# Substitutions in a nanobody against a Mop domain

The surface covered by this nanobody is an exposed loop rich in small residues, together with parts of the neighboring strands. It belongs to a Mop domain-containing protein from *Zunongwangia*. All structures and binding effects described here are predicted by computation, and none has been measured.

Target sequence: MNNLSGKIKHIKNSEYLSEVSIELENNSIFSVFLVETPQSASYLAPDKKIKLLFKETEVIISKHLMPEISIRNQLKAEIIEIKPGKILSEIVLKSAVGEIKSLLSSALLQQMNFAESQEVLILVKANEIMLSE

Starting nanobody: QVQLVESGGALVQPGGSLRLSCAASGFTLSTVANRWYRQAPGKEREWVAGMFKNKTGTSYEDSVKGRFTISRDDARNTVYLQMNSLKPEDTAVYYCNVWLEGTYWGQGTQVTVSS

A model of the two together, with the target as the first chain:
């Protein structure tokens, strides 16, 4: 489980769904979609310090640093370790906001030709992030 | 007309205790989450404590855990912040806050912790 620290900056909500904008330690903004509202959940509030949790399997890696893709949560990172496995392989990345791990298909890893010290972009869909106080 | 009115702010010595009150009118506090914030001079406003709708949960900023307690008296439509073991770092204007169709704030109450 990846764990990043941030602070809630803005909340836009409908009746049951909230889009939460969170400022990370490098001032990047991540968006999170939650089926909770600031009307009911006291932690969904501006200036609340919060942790962002997301699975390693939900971390997408792009070699292109400016991809045309419908994922807004993007963070520059450097590959520091590649751990091959039989079915799933792990990539360990260093970013300005901490260490991030990605799990991807070992077959895809071989095809993508990633290298240690390579600068990449990590992407995470807003609906795959959980918030923890 | 929605209103939040904080009271109970005072000058207290370090280690002292204080209870803040926030009286609500124009809506029922139990139907929405209730929050306390504070803002020290020259600092950004920070979230301090919160209570879920219908008292289903409470939470606190790390710096106040174990010292501060949020509670509510539904008969008086009033939410409280009990502050114990006060430190100079707790000096701030304290605000209560709710979210209805948007965010609502009280006018604030000054807490000063000084010897």
């Amino acid at each position: 489980m990846n764990n990043l620290s941030g602070k809630i900056k803005h909340i836009k909500n409908s009746e049951y769904l909230s889009e939460v904008s969170i400022e990370l330690e490098n001032n990047s903004i991540f968006s999170v979609f939650l089926v909770e509202t600031p009307q009911s959940a006291s932690y969904l509030a501006p200036d609340k310090k919060i942790k962002l949790l997301f699975k390693e399997t939900e971390v997408i890696i792009s070699k292109h640093l400016m991809p045309e893709i419908s994922i807004r949560n993007q963070l520059k990172a450097e590959i520091i370790e590649i751990k091959p496995g039989k079915i799933l392989s792990e990539i360990v990345l260093k970013s300005a906001v901490g260490e991030i791990k990605s799990l991807l298909s070992s077959a895809l890893l071989q095809q993508m030709n990633f290298a240690e010290s390579q600068e990449v972009l990590i992407l995470v869909k807003a609906n795959e992030i959980m918030l923890s106080e | 007309q929605v209103q939040l009115v904080e009271s109970g702010g005072a000058l207290v010595q370090p280690g002292g205790s204080l209870r803040l009150s926030c009286a609500a009118s124009g809506f029922t506090l139990s139907t929405v989450a209730n929050r306390w914030y504070r803002q020290a001079p020259g600092k950004e406003r920070e979230w301090v404590a919160g209570m879920f709708k219908n008292k289903t949960g409470t939470s606190y900023e790390d710096s106040v855990k174990g010292r501060f307690t949020i509670s509510r008296d539904d008969a008086r439509n009033t939410v409280y912040l009990q502050m114990n073991s006060l430190k100079p770092e707790d000096t701030a204007v304290y605000y209560c806050n709710v979210w209805l169709e948007g965010t609502y704030w009280g006018q604030g109450t000054q807490v000063t912790v000084s010897s």

Residues are numbered sequentially along each chain, without an antibody numbering scheme. The target loop runs from Pro38 to Pro46, with Ile11, Asn13, Lys48 and Glu133 nearby. Each design is made from, and compared with, the parent sequence, meaning the best one so far. Substitutions always refer to the binder.

## Design 1: Ala33Leu, Ser59Glu, Leu100Phe

Ala33Leu, Ser59Glu and Leu100Phe together are predicted to impair binding severely, and no reliable complex emerges. In the parent, Ala33 of CDR1 lies against target Ser40, Ala41 and Ser42, where leucine may not fit. Glu59 in CDR2 would also put a negative charge where serine hydrogen-bonds to target Glu133.

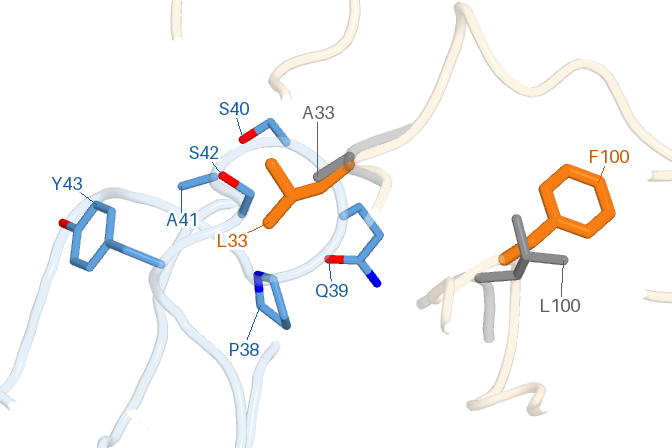
Ala33Leu and Leu100Phe overlaid on the parent pose near target Pro38 to Tyr43, with old side chains gray, new ones orange and target residues blue. Each close-up shows one of several predicted models, with close polar atoms joined by dashes; some don't hold up in repeat predictions, and the text doesn't count them.

## Design 2: Met51Thr, Ser59Thr, Leu100Phe

With Met51Thr, Ser59Thr and Leu100Phe, predicted binding is far weaker and the pose is uncertain. Met51 in CDR2 and Leu100 in CDR3 normally bond through their backbones to target Ser42 and Gln39, respectively. Leu100Phe is common to both designs so far, but its effect is not isolated.

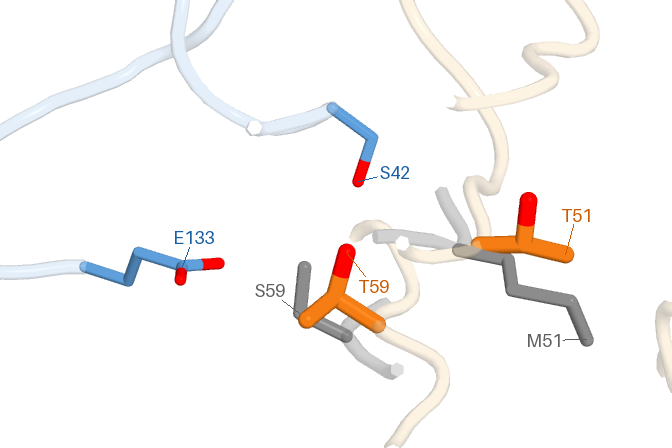
Ser59Thr and Met51Thr with target Ser42 and Glu133.

## Design 3: Thr31Val, Ala33Gly, Leu100Val

The combination of Thr31Val, Ala33Gly and Leu100Val is expected to hurt greatly, with no dependable placement of the binder. Thr31 in CDR1 only grazes target Gln39, whereas Ala33 forms a backbone-to-backbone hydrogen bond with it. Glycine removes the methyl group at position 33 and may loosen that backbone.

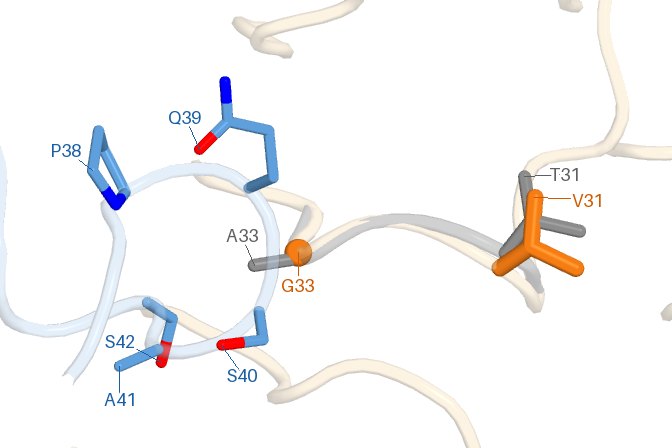
Ala33Gly and Thr31Val overlaid on the parent pose beside target Pro38 to Ser42.

## Design 4: Asn34Glu, Gly50Ala, Phe52Asp

Asn34Glu, Gly50Ala and Phe52Asp give a design that is inferior by the score. In CDR2, Asp52 trades the ring's packing on target Ala41 and Tyr43 for hydrogen bonds to target Ser42, and Ala50 presses against that serine. Glu34 in CDR1 has no lasting contact. Binder Trp47 and Met51 lose their bonds to Ser42, perhaps because the added methyl group crowds it.

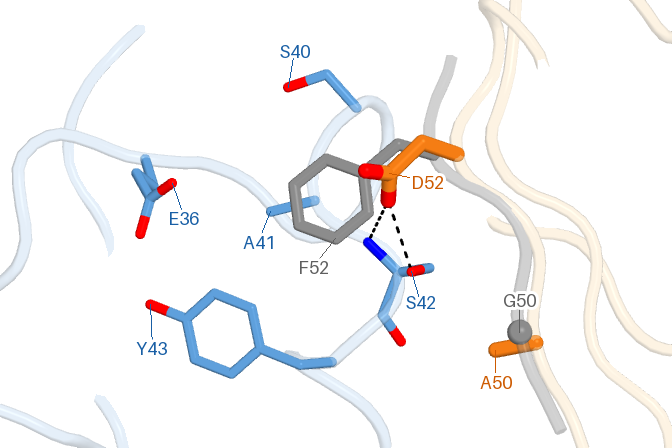
Phe52Asp and Gly50Ala near target Ser40 to Tyr43.

## Design 5: Asn34Met, Phe52Asp

The pair Asn34Met and Phe52Asp is predicted to bind more tightly. Asp52 again bonds to the backbone and side chain of target Ser42, as suits a short carboxylate facing amide and hydroxyl donors. Met34, like the asparagine it replaces, hardly meets the target, so contacts reveal little of its role.

The comparison suggests that design 4 suffered from Glu34, Ala50 or both. Design 5 becomes the parent sequence.

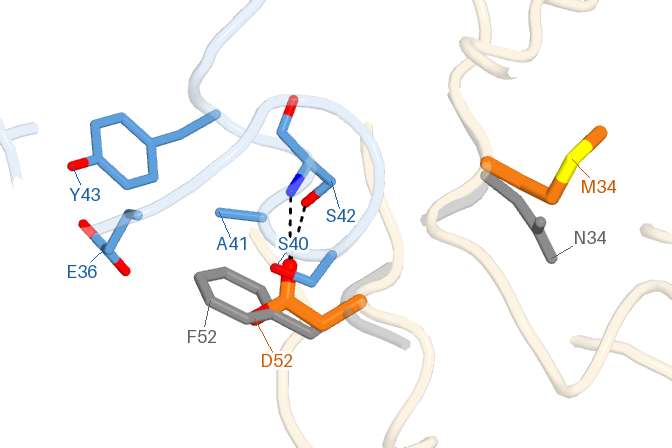
Phe52Asp and Asn34Met near target Ser40 to Tyr43.

## Design 6: Val32Asn, Gly57Lys, Thr103Phe

Val32Asn, Gly57Lys and Thr103Phe are together predicted to improve binding. In CDR3, Thr103 had no stable contact, but phenylalanine reaches a nonpolar patch formed by target Ile11, Pro38, Ala45 and Pro46. In CDR2, Lys57 adds a salt bridge to target Glu133 where glycine only brushed Ser42. Position 32 in CDR1 remains peripheral to target Gln39.

Binder Trp99 shifts its packing from target Ile11 and Pro46 to Asn13. Binder Thr31 gains a backbone bond to Gln39, while Met51 loses its bond to Ser42. The new ring and salt bridge are both plausible sources of the gain, and all three substitutions pass into the parent sequence.

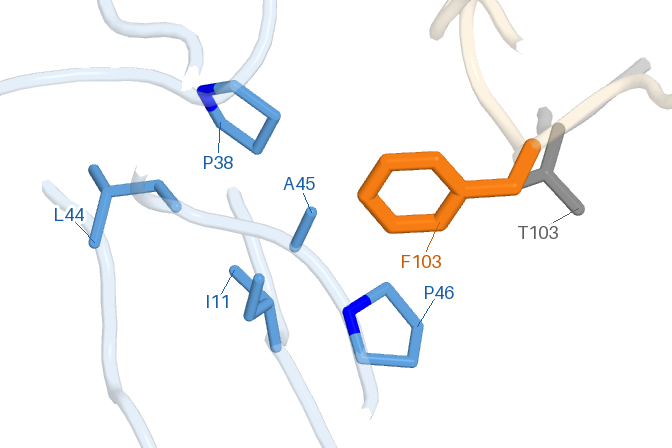
Thr103Phe with target Ile11, Pro38, Ala45 and Pro46.

## Design 7: Asn32Gly, Arg35Tyr, Gly50Leu

Introducing Asn32Gly, Arg35Tyr and Gly50Leu makes predicted binding much weaker. Arg35 in CDR1 hydrogen-bonds to the backbone of target Pro38, Ala41, Ser42 and Leu44. Tyrosine keeps only the Ser42 bond, since a single hydroxyl cannot match the spread of donors on a guanidinium group. Leu50 lodges against target Ser42 and Lys48, and binder Ala33 loses much of its hold on the loop. The parent from design 6 is retained.

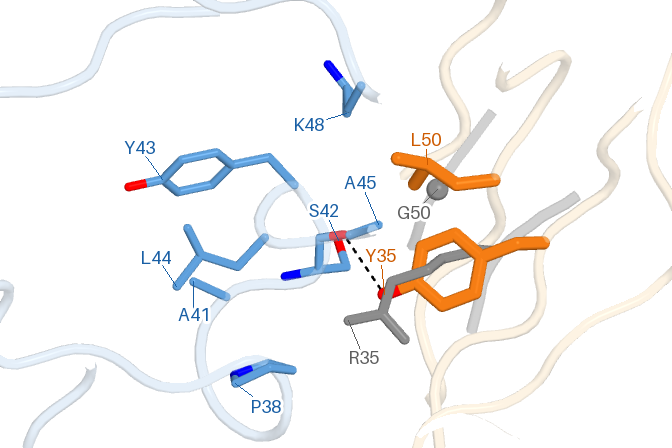
Arg35Tyr and Gly50Leu with target Pro38, Ala41 to Ala45, and Lys48.

## Design 8: Asn32Gln, Asp52Leu, Trp99Gln

Asn32Gln, Asp52Leu and Trp99Gln prove far inferior by the score and yield no credible pose. Leucine cannot accept the hydrogen bonds that Asp52 takes from target Ser42. Glutamine lacks the broad ring that Trp99 lays over target Asn13, Pro38 and Gln39. Either loss could contribute.

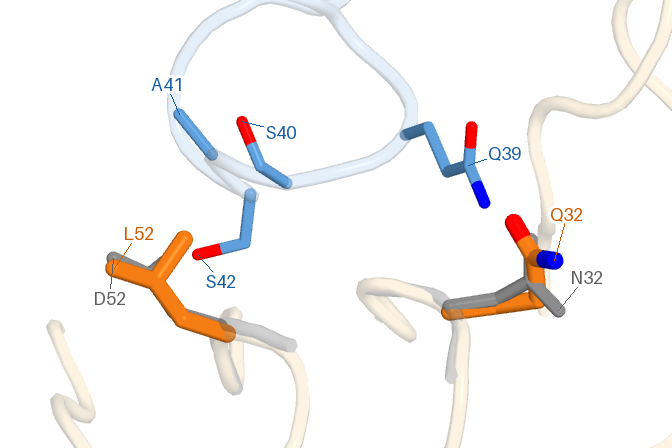
Asp52Leu and Asn32Gln overlaid on the parent pose beside target Gln39 to Ser42.

## Design 9: Ser59Asn, Trp99Leu

Together, Ser59Asn and Trp99Leu are expected to hurt binding considerably. Asn59 preserves the hydrogen bond to target Glu133, which points toward position 99 as the likelier cause. Leucine still contacts target Pro38 and Gln39 but no longer reaches Asn13. Binder Phe103 and Tyr37 also lose packing on target Ile11 and Pro46, respectively, so tryptophan may support its neighbors.

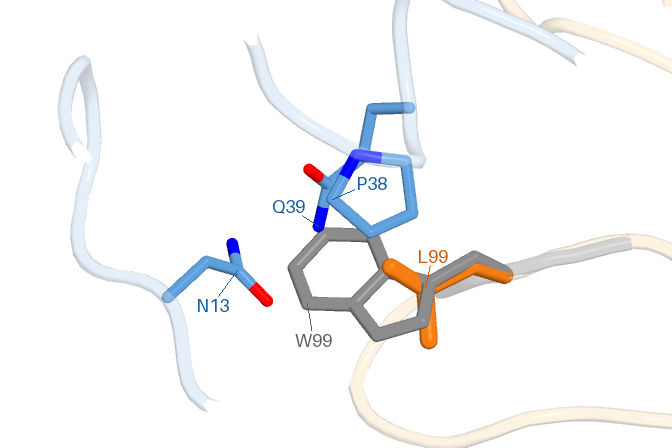
Trp99Leu with target Asn13, Pro38 and Gln39.

## Design 10: Arg35Leu, Asp52Glu

The design carrying Arg35Leu and Asp52Glu is predicted to bind far more weakly, and its position on the target is unresolved. Leucine has no side-chain donors to replace arginine's bonds to the loop backbone. Glutamate keeps the charge at position 52, although its extra length may misalign it with target Ser42.

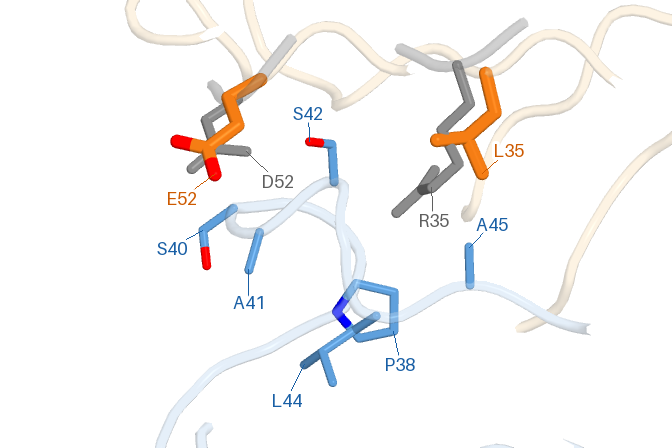
Arg35Leu and Asp52Glu with target Pro38, Ser40 to Ser42, Leu44 and Ala45.

## Design 11: Thr31Leu, Ala33Asn, Lys53Thr

Thr31Leu, Ala33Asn and Lys53Thr are predicted to impair binding markedly. Leu31 keeps the backbone bond to target Gln39. Asn33 bonds to the backbone of target Pro38 and Gln39, but no longer packs against Ser40 and Ala41. In CDR2, Thr53 loses the backbone pairing and packing that lysine had with target Ser40. Binder Arg35 and Trp47 also lose bonds, suggesting that the loop sits less snugly.

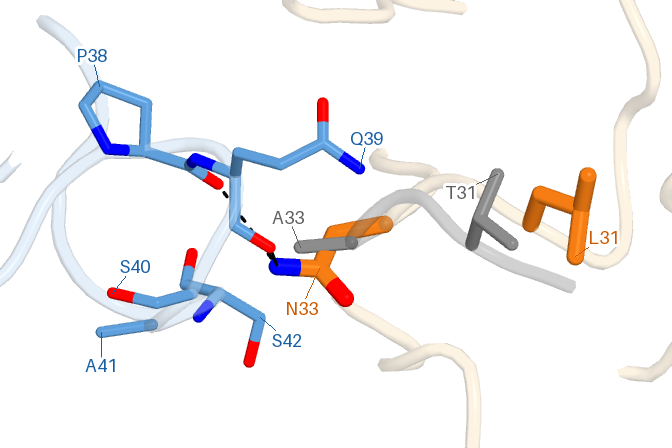
Ala33Asn and Thr31Leu beside target Pro38 to Ser42.

## Design 12: Asn32Ser, Asp52Gly, Ser59Val

A large drop in predicted binding follows Asn32Ser, Asp52Gly and Ser59Val. Position 32 stays marginal, but Gly52 gives up the hydrogen bonds to target Ser42, and Val59 has no hydroxyl for target Glu133. A new salt bridge between binder Glu61 and target Lys48 apparently cannot compensate.

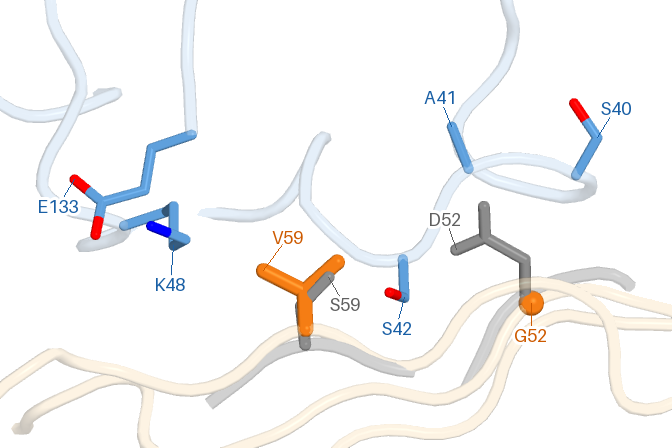
Asp52Gly and Ser59Val with target Ser40 to Ser42, Lys48 and Glu133.

## Design 13: Gly50Tyr, Phe103Trp

By the score, Gly50Tyr with Phe103Trp is greatly inferior, and no trustworthy complex is obtained. Tyrosine puts a large ring where glycine lies next to target Ser42. Tryptophan may also be too big for the patch that Phe103 covers, but the two effects cannot be separated.

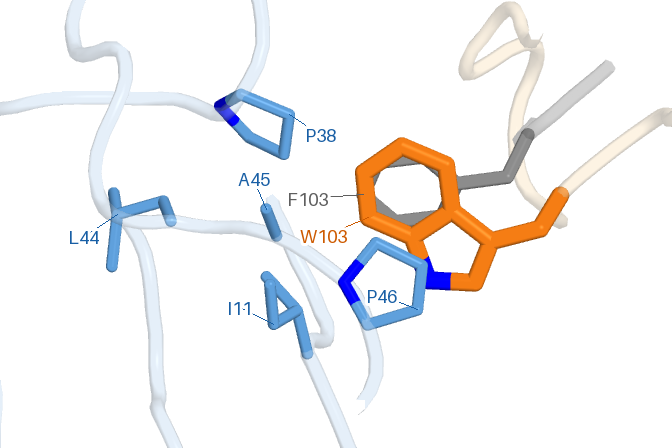
Phe103Trp with target Ile11, Pro38 and Leu44 to Pro46.

## Design 14: Gly50Leu, Ser59Gly

Gly50Leu and Ser59Gly are expected to hurt badly, leaving the binding mode undefined. Gly59 removes the hydroxyl that bonds to target Glu133, and Leu50 adds bulk beside target Ser42. Alanine, leucine and tyrosine at position 50 have all accompanied losses, consistent with a shortage of room.

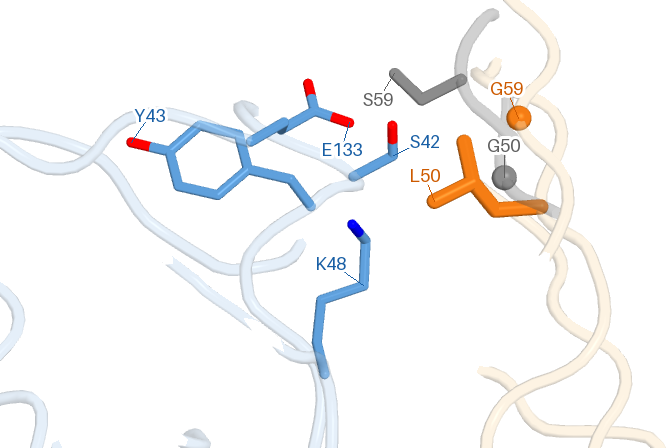
Gly50Leu and Ser59Gly with target Ser42, Tyr43, Lys48 and Glu133.

## Design 15: Asp52Ala, Phe103Leu

With Asp52Ala and Phe103Leu, the nanobody is predicted to bind much more weakly. Ala52 only skims target Ser40 and Ser42, without aspartate's hydrogen bonds. Leu103 retains just Pro46 from the target's nonpolar patch, and binder Trp99 moves from target Asn13 back to Ile11.

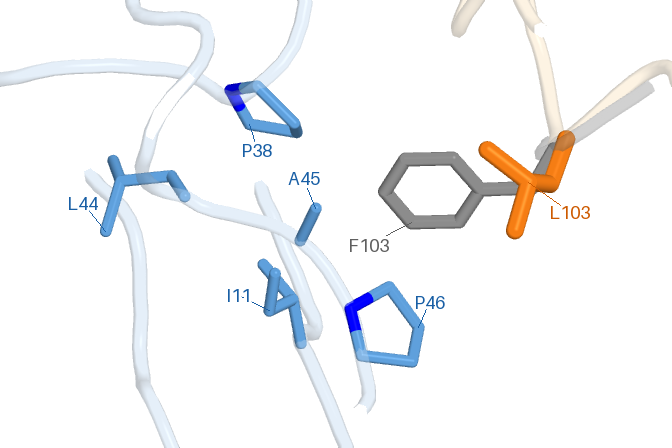
Phe103Leu with target Ile11, Pro38 and Leu44 to Pro46.

## Design 16: Asn32Val, Met34Asn, Asp52Ser

Asn32Val, Met34Asn and Asp52Ser are predicted to impair binding substantially. The first two restore starting residues, with Val32 now resting on target Gln39. Ser52, although polar, does not reproduce the bonds to target Ser42. Binder Ala33 loses packing and Lys53 loses its backbone bond to target Ser40, so Asp52 may help hold these neighbors in place.

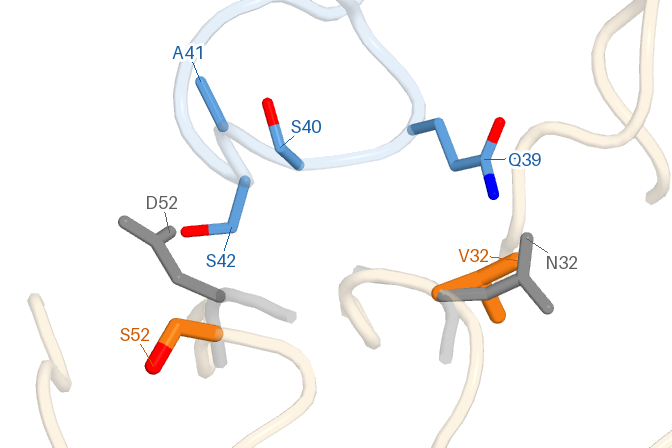
Asp52Ser and Asn32Val beside target Gln39 to Ser42.

## Design 17: Met51Leu, Phe103Met

Met51Leu and Phe103Met leave predicted binding essentially unchanged, and the parent sequence stays. Met103 keeps only the contact with target Pro46, but binder Trp99 covers Ile11 and Pro46 as it leaves Asn13. Leu51 regains a backbone bond to target Ser42. An aromatic residue at 103 is thus dispensable in this setting, which hints that Asp52Ala was the costlier change in design 15.

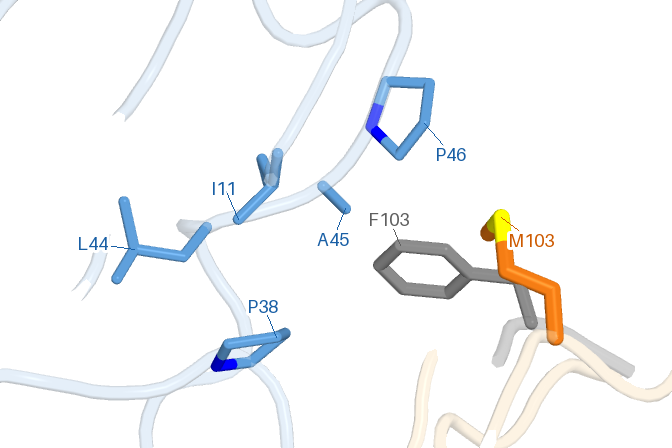
Phe103Met with target Ile11, Pro38 and Leu44 to Pro46.

## Design 18: Ala33Gln, Gly50Leu, Lys57Gly

Ala33Gln, Gly50Leu and Lys57Gly are expected to hurt severely, and no convincing pose is found. The first two enlarge small residues that lie close to target Ser42, probably crowding the loop. The third removes the charge that pairs with target Glu133.

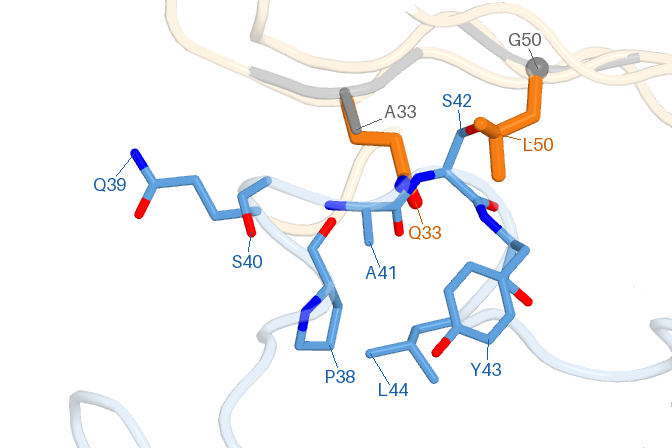
Ala33Gln and Gly50Leu overlaid on the parent pose beside target Pro38 to Leu44.

## The resulting nanobody

Design 6 is the best overall, carrying Val32Asn, Asn34Met, Phe52Asp, Gly57Lys and Thr103Phe. It is predicted to bind far more tightly than the starting nanobody, and its interface is modelled with confidence.

Final sequence: QVQLVESGGALVQPGGSLRLSCAASGFTLSTNAMRWYRQAPGKEREWVAGMDKNKTKTSYEDSVKGRFTISRDDARNTVYLQMNSLKPEDTAVYYCNVWLEGFYWGQGTQVTVSS

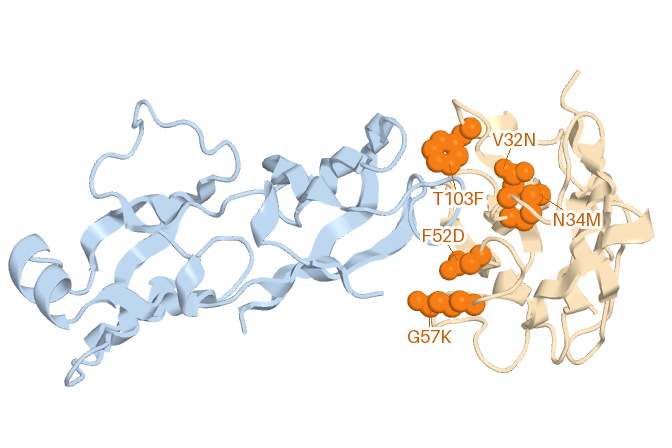
The final complex, with the target pale blue, the binder pale orange and side chains that differ from the start as orange spheres.

## What this target asks of a binder

The predictions favor a binder that satisfies the hydrogen-bonding groups of the target loop. Binder Arg35 supplies donors to the loop backbone, and Asp52 supplies a short acceptor for target Ser42. The backbones of binder Ala33 and Lys53 pair with target Gln39 and Ser40, while framework Tyr37 and Trp47 bond to target Pro46 and Ser42.

Around this center, the favored binder has tryptophan at 99 and a sizeable nonpolar residue at 103 to cover the region of target Ile11, Pro38 and Pro46. Phenylalanine serves at 103, as does methionine when paired with Leu51. Binder Lys57 and Ser59 offer a positive charge and a donor to target Glu133, and framework Glu44 and Arg45 form salt bridges with target Lys7 and Asp47.

Because every design changes several residues, these preferences remain inferences. The predictions argue against replacing Ala33, adding a side chain at Gly50, shrinking Trp99, or giving up the hydrogen bonds of Arg35 and Asp52.